Minibinder mutants against a hemerythrin-like domain-containing protein

The target was a hemerythrin-like domain-containing protein from Planctomycetia.

Target sequence: MSTLSSSKQTTIVNAAFLQEVKDSNYELWATLHELRELVETNETGDSCRKFVLSLEHLRDSLALEFSLEETYGYITGARVLRTDATGDAECTRRQHGALYLQLQEICEQAEEAEYRGTIARDLAELMEAYAAFDSSFLAHEALEARVIDASLGKSIEQFE

Starting binder, the first reference: SDEEEKKEIEELKKEIKELAKKLKKIIKKILDAAVSGEEIEFALRFKTNVANILELVDDIDDIEELKAIIAALKMNEFVLLQKLKEVEKDKKKS

Predicted structure:
């Protein structure tokens, strides 16, 4: 068993870019904050319209964030895009699609409820679905933060 | 069943190829209208990514991976359409 064999050769992580795109996409984080507050308060009135608009804005902001992360933050050649992915970096990259589709489904359900005039009735269920998405997104962000730190930590260890 | 799974895999691969075709058209529009090196590099990076996916798609038999690719291409479509609007605005300013 080799303790020196580190699996850093299958997917190249651009940790600086991943951190930069997360830091610069303030619309994403502001919208997440708004949605968490709407779910926690669960107030009536304008809450239904604000909730749906915020969901749609989050979906669009997430599409931008994940597209940039996948295109520039996880640098792969044709050979590395094969299905034999290993390690945390490939795992976090693959979570993007599932998260986006989960959010898109919530958006579609909310838009349908507005169209049919049932949004007030359906709001609690939609907010519960959003809370489940938010939990999954937070877990993804925690895993991706570890991927970023591991890449940066390797550089820092060289200066110890 | 194996037959149902194979049909689903074939359908997912077809959807990937259709999405890739859409993306190639949008990317071409961006390249035709681009006025800056940043705009050109952006479009070429996405073009390379789409080409890499197309080279590998027929070798993928994992349904969840194919669905993830479809989601990634849909996210790319939204982003590329937004970029096209920006590129067209930049062209009018120049």
């Amino acid at each position: 068993m080799s303790t020196l064999s580190s699996s850093k050769q299958t997917t190249i992580v651009n940790a600086a870019f991943l951190q930069e795109v997360k830091d610069s996409n303030y619309e994403l984080w502001a919208t997440l904050h708004e949605l968490r507050e709407l779910v926690e308060t669960n107030e009536t009135g304008d809450s239904c319209r604000k909730f749906v608009l915020s969901l749609e804005h989050l979906r669009d902001s997430l599409a931008l964030e994940f597209s940039l992360e996948e295109t520039y933050g996880y640098i792969t050649g044709a050979r590395v895009l094969r299905t034999d992915a290993t390690g945390d970096a490939e795992c976090t990259r693959r979570q993007h699609g599932a998260l986006y589709l989960q959010l898109q489904e919530i958006c579609e359900q909310a838009e349908e409820a507005e169209y049919r005039g049932t949004i007030a009735r359906d709001l609690a269920e939609l907010m519960e679905a959003y809370a489940a998405f938010d939990s999954s997104f937070l877990a993804h962000e925690a895993l991706e933060a570890r991927v970023i730190d591991a890449s940066l930590g390797k550089s820092i260890e060289q200066f110890e | 069943s194996d037959e149902e799974e194979k049909k689903e895999i074939e359908e997912l691969k077809k959807e990937i190829k259709e999405l890739a075709k859409k993306l190639k058209k949008i990317i071409k529009k961006i390249l035709d209208a681009a006025v800056s090196g940043e705009e050109i590099e952006f479009a070429l990076r996405f073009k390379t990514n789409v080409a890499n996916i197309l080279e590998l798609v027929d070798d993928i038999d994992d349904i969840e991976e194919l669905k993830a690719i479809i989601a990634a291409l849909k996210m790319n479509e939204f982003v590329l359409l937004q970029k096209l609007k920006e590129v067209e605005k930049d062209k009018k300013k120049s």

Every structure and effect reported here was predicted by computation, not measured.

1. Binder Arg45 to Val (helix 2) was paired with Glu65 to Pro (helix 3). Arg45 had lain against target Thr71 and Tyr72, hydrogen-bonding to the Thr71 backbone, and Glu65 had formed a salt bridge with target Arg94. The pair was a predicted loss for binding. No reliable pose emerged, but neither new side chain could supply those polar bonds, and proline may have strained the helix.

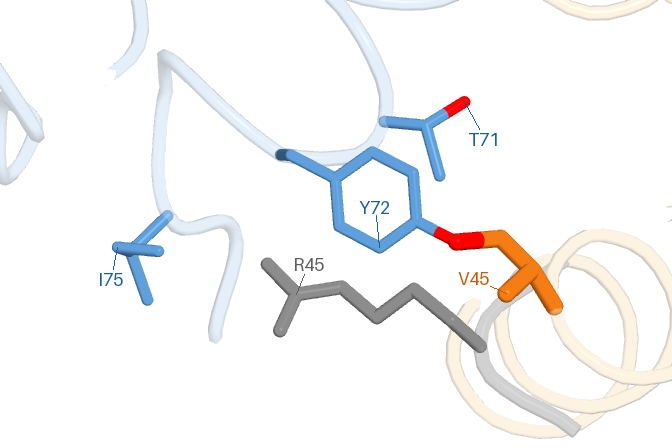
Arg45 to Val with target Thr71, Tyr72 and Ile75, showing the old side chain in gray, the new in orange and the target's residues in blue. These views use one predicted model apiece and draw its polar contacts as dashes; the text counts only contacts that most of the models share.

2. This mutant combined Arg45 to Asp with Met75 to Ser and Val79 to Asp in helix 3. Besides Arg45's contacts, it involved Met75's packing among target Ala63, Phe66, His96 and Tyr100, and Val79's against target Leu64 and Ser67. Here is what it did: it lowered predicted affinity sharply. The binder's placement was uncertain, plausibly because polar groups had replaced hydrophobic packing.

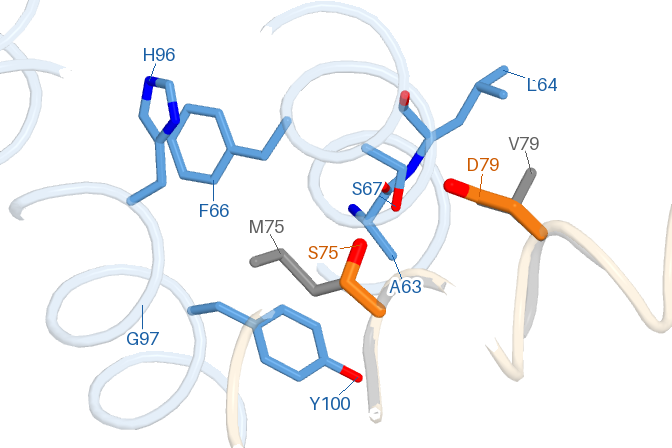
Met75 to Ser and Val79 to Asp, overlaid on the reference pose, with target Ala63, Leu64, Phe66, Ser67 and Tyr100.

3. Val57 to Ile (helix 2) came with Phe78 to Ile and Leu81 to Glu (helix 3). Of these binder residues, only Phe78 had a steady partner, target Asp60. Under these mutations, modelled binding was worse. The pose was unresolved, and losing the broad aromatic ring was one possible cause.

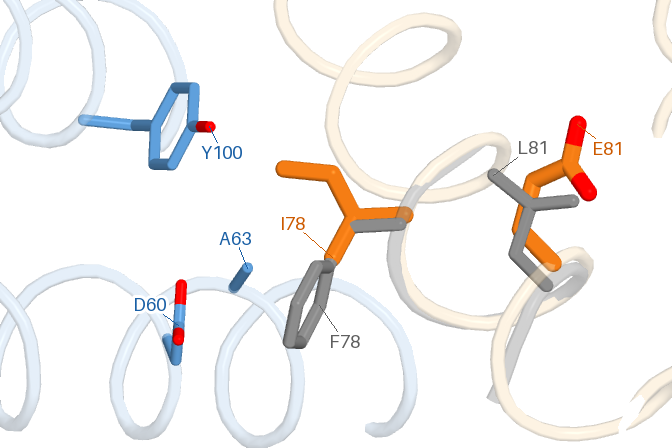
Phe78 to Ile and Leu81 to Glu with target Asp60, Ala63 and Tyr100.

4. Leu56 to Phe changed a helix 2 residue that had grazed target Leu81. The mutation largely spared predicted affinity, and the reference stayed. Phe56 found no steady partner, suggesting that the original contact contributed little.

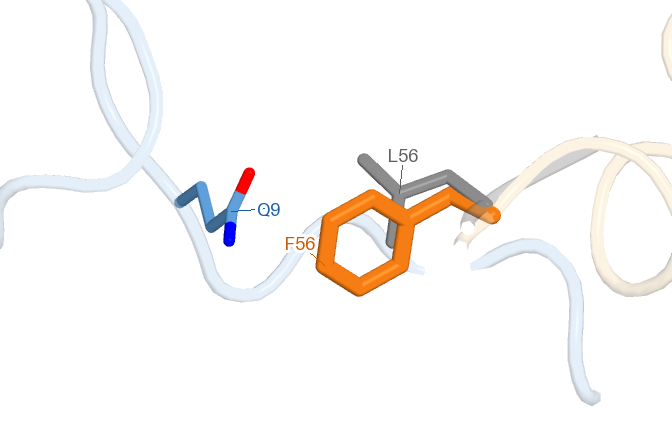
Leu56 to Phe, with the reference overlaid on the new pose, beside target Gln9.

5. Leu56 to Val put a smaller, branched residue at the same spot near target Leu81. It was a predicted gain for binding and became the reference. Val56 nestled against target Ala78 and Leu81, while binder Asn49 reached target Thr71 and binder Glu55 reached target Ala78. Valine may have let helix 2 settle closer than leucine or phenylalanine allowed.

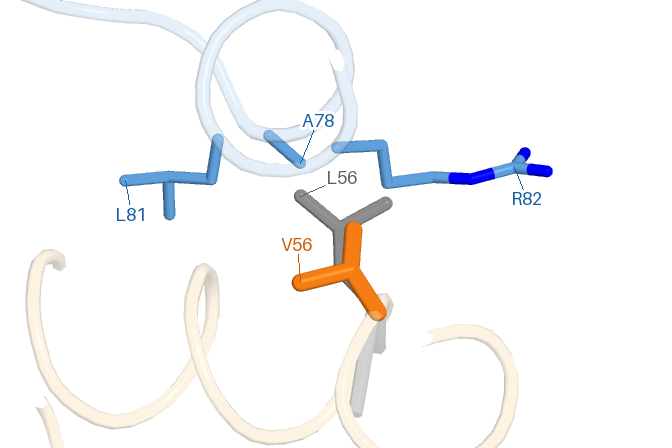
Leu56 to Val with target Ala78, Leu81 and Arg82.

6. Phe46 to Ser and Glu55 to Trp altered helix 2 residues that had rested on target Thr71 and Ala78, respectively. Their effect was to lower computed affinity greatly. No dependable pose remained. Serine may have left a gap, or tryptophan may have crowded the target.

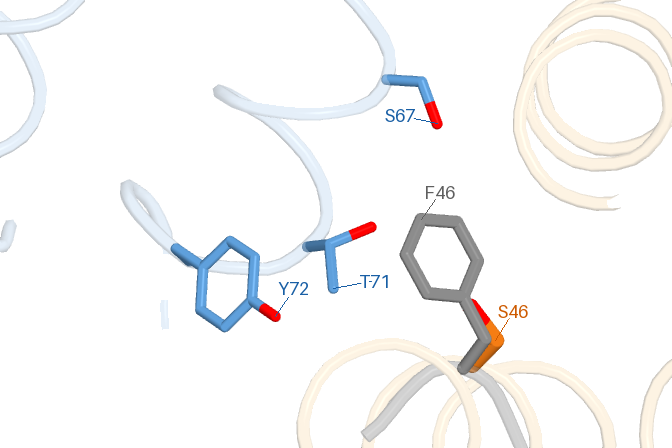
Phe46 to Ser with target Ser67, Thr71 and Tyr72.

7. Asp59 to Leu removed a helix 2 charge that had no steady target contact. Under this mutation, predicted binding was far worse. The binder could not be placed reliably, and the contacts did not explain the loss.

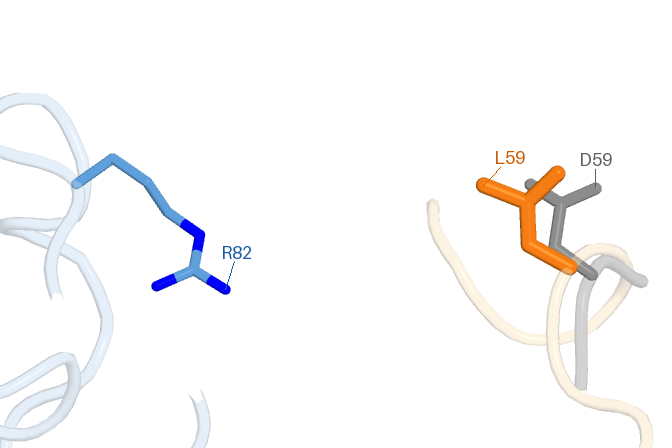
Asp59 to Leu with target Arg82.

8. Asp59 to Glu was paired with Asn76 to Leu in helix 3, where Asn76 had hydrogen-bonded to target Ser67. The mutations severely compromised predicted affinity. The pose was uncertain. Leucine's inability to make that bond offered one explanation, although position 59 had already proved sensitive by itself.

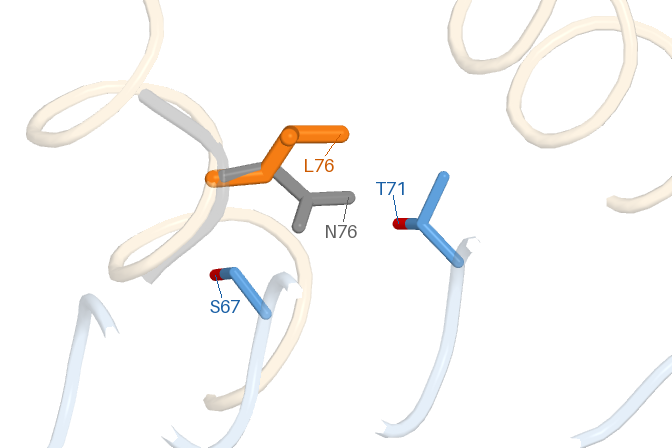
Asn76 to Leu, overlaid on the reference pose, with target Ser67 and Thr71.

9. Val79 to Ala trimmed the side chain lying against target Leu64 and Ser67. It was roughly binding-neutral in the prediction and was not kept. Ala79 only brushed those residues, and binder Asn49 left target Thr71. A small nonpolar group apparently sufficed here.

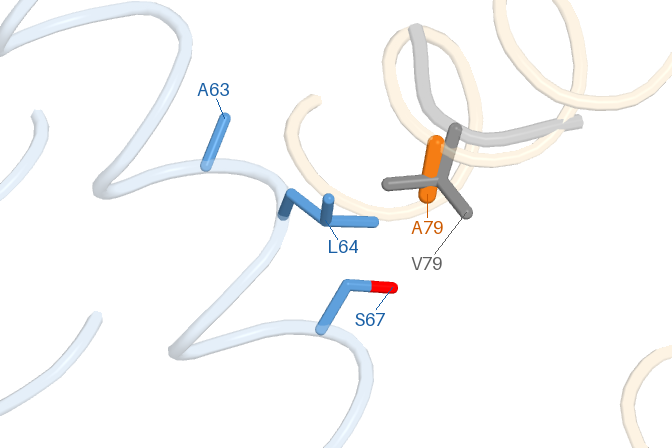
Val79 to Ala with target Ala63, Leu64 and Ser67.

10. Phe46 to Thr and Asn52 to Met replaced helix 2 residues that had touched target Thr71 and Ala78, respectively. What they did was lower expected affinity. No trustworthy pose resulted. As in mutant 6, the missing ring may have mattered, but Phe46 was never changed alone.

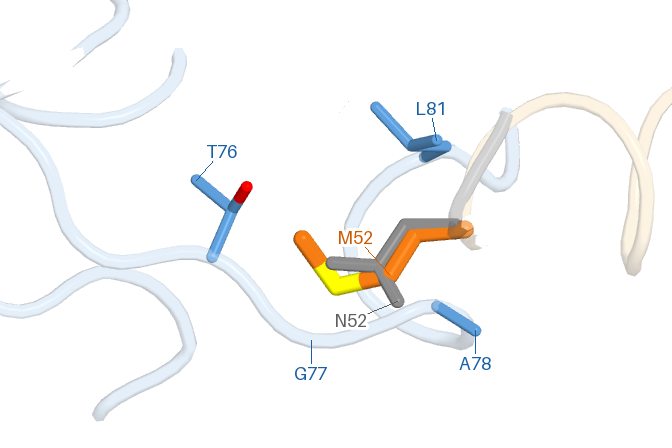
Asn52 to Met with target Thr76, Gly77, Ala78 and Leu81.

11. Phe42 to Tyr added a hydroxyl to a helix 2 ring that had skimmed target Leu68 and Tyr72. Under this mutation, modelled binding was worse. Tyr42 kept only a faint contact with target Tyr72, so the polar hydroxyl perhaps suited this largely hydrophobic patch poorly.

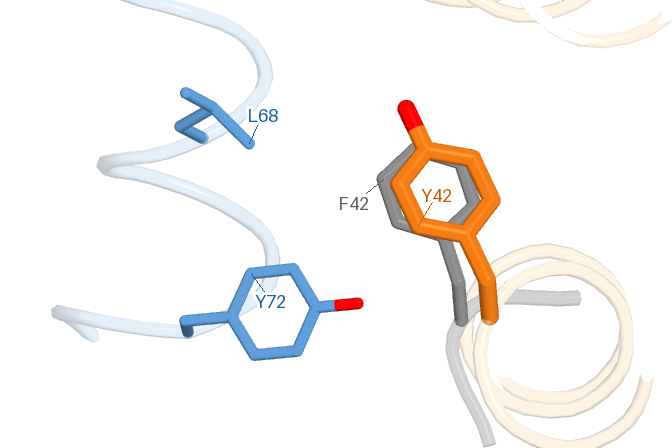
Phe42 to Tyr with target Leu68 and Tyr72.

12. Helix 3 received Ala72 to Thr, Met75 to Arg and Asn76 to Leu. Ala72 had grazed target Glu70, Met75 had sat in the patch around target Phe66 and Tyr100, and Asn76 had bonded to target Ser67. The mutations heavily compromised computed affinity. With no clear pose, the likely causes were a charge in a nonpolar site and the lost hydrogen bond.

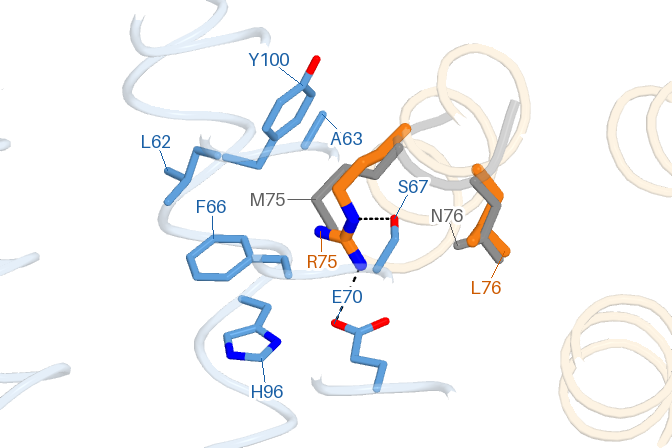
Met75 to Arg and Asn76 to Leu with target Ala63, Phe66, Ser67, His96 and Tyr100.

13. Glu41 to Asp (helix 2) came with Asn76 to Asp. Glu41 had lightly touched target Tyr72, and Asn76 had hydrogen-bonded to target Ser67. The pair was a predicted gain for binding and became the reference, alongside Val56. Asp41 hydrogen-bonded to target Tyr72, and Asp76 kept the Ser67 bond. Binder Lys74 gained target Leu101 and binder Phe78 gained target Arg59 and Tyr100, while binder Asn49 lost target Thr71. Short carboxylates may have suited the target's hydroxyls, though neither mutation was isolated.

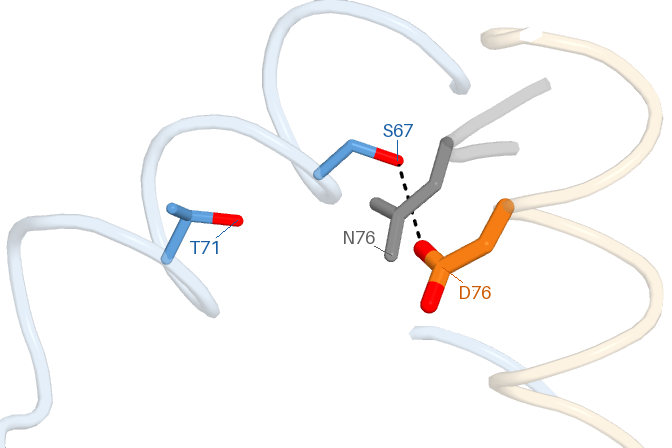
Asn76 to Asp with target Ser67 and Thr71.

14. Asp41 to Glu lengthened the partner of target Tyr72, and Glu55 to Asp shortened a residue just reaching target Ala78. Here is what the pair did: it lowered predicted affinity. Neither new residue held a steady contact. This fitted a role for the Asp41 hydrogen bond, although position 55 could also have contributed.

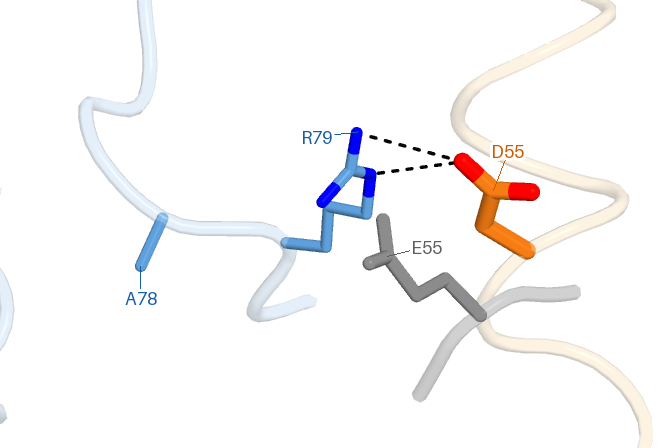
Glu55 to Asp with target Ala78 and Arg79.

15. This mutant combined Asn52 to Asp, Met75 to Tyr and Val79 to Gly. Asn52 had touched target Ala78, Met75 the patch around target Phe66, and Val79 target Ala63, Leu64 and Ser67. Under these mutations, expected binding was far worse. The pose was unresolved. Tyrosine may have been too bulky and rigid, and glycine may have cost both packing and helix stability.

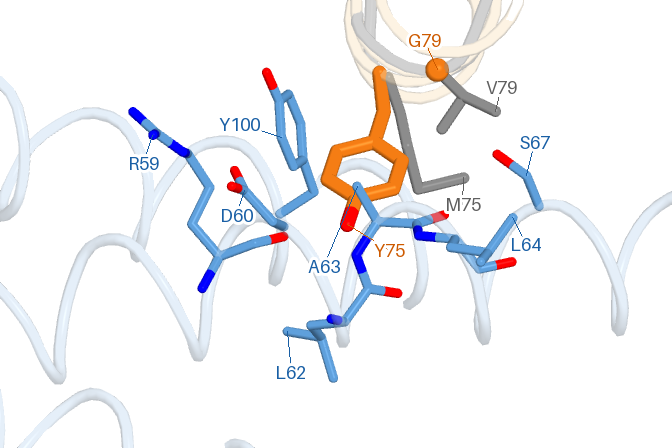
Met75 to Tyr and Val79 to Gly, overlaid on the reference pose, with target Ala63, Leu64, Ser67 and Tyr100.

16. Asn52 to Asp came with Glu65 to Asp and Ala68 to Asn in helix 3. Asn52 had touched target Ala78, and the other two had met target Arg94, Glu65 through a salt bridge. The mutations boosted predicted affinity, and the mutant became the reference. In a shifted pose, Asp52 formed a salt bridge with target Arg79, Asp65 leaned on target Thr83, and Asn68 brushed target Arg94, Gly97 and Ala98. Binder Lys74 moved from target Leu101 to Tyr100, Met75 lost target His96, and Phe78 lost target Arg59. The new charge pairing with the target's loop may have outweighed the old one, but the credit could not be divided.

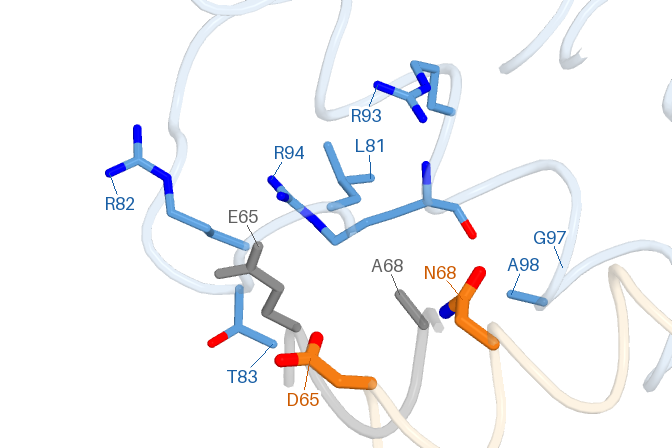
Glu65 to Asp and Ala68 to Asn with target Thr83, Arg94, Gly97 and Ala98.

17. Ser36 to Asn in a binder loop joined Met75 to Tyr and Lys83 to Tyr in helix 3. Only Met75 had steady partners, target Ala63, Phe66 and Tyr100. The mutations severely compromised modelled affinity. No reliable pose emerged. Tyr75, shared with mutant 15, was the likeliest cause, though it was never tested alone.

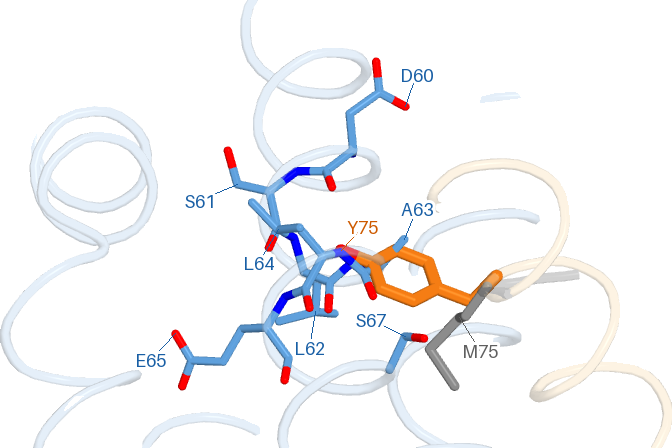
Met75 to Tyr, overlaid on the reference pose, with target Asp60, Ala63, Leu64 and Ser67.

Mutant 16 was the best design, with far better predicted binding than the start and a confidently modelled interface. It carried Glu41 to Asp, Asn52 to Asp, Leu56 to Val, Glu65 to Asp, Ala68 to Asn and Asn76 to Asp.

Final binder: SDEEEKKEIEELKKEIKELAKKLKKIIKKILDAAVSGEEIDFALRFKTNVADILEVVDDIDDIEDLKNIIAALKMDEFVLLQKLKEVEKDKKKS

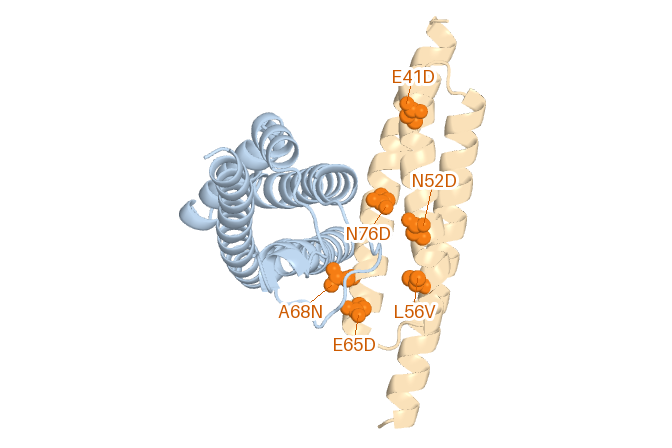
The final complex, with the target in pale blue, the binder in pale orange and side chains that differ from the start as orange spheres.

The predictions favored a largely hydrophobic face on binder helix 3: flexible Met75 against target Ala63, Phe66 and Tyr100, aromatic Phe78 against target Asp60 and Ala63, and small Ala71 against target Gly97 and Leu101. Valine or alanine served at binder position 79. On helix 2, they favored compact Val56 beside the target's loop, finally at Val80, and retaining Arg45 and Phe46 against target Thr71.

Among polar contacts, the favored designs paired binder Asp76 with target Ser67, and binder Asp52 and Asn49 with target Arg79. They also carried Asp41, although its bond to target Tyr72 was not among the final model's main contacts. These aspartates all arrived in combinations, so their separate worth stayed uncertain.

The predictions argued directly against binder Tyr42 and Leu59, the latter despite Asp59 having no steady contact. From combined mutations only, they also argued against serine, arginine or tyrosine at binder position 75, leucine at 76, small polar residues at 46, and aspartate or glycine at 79.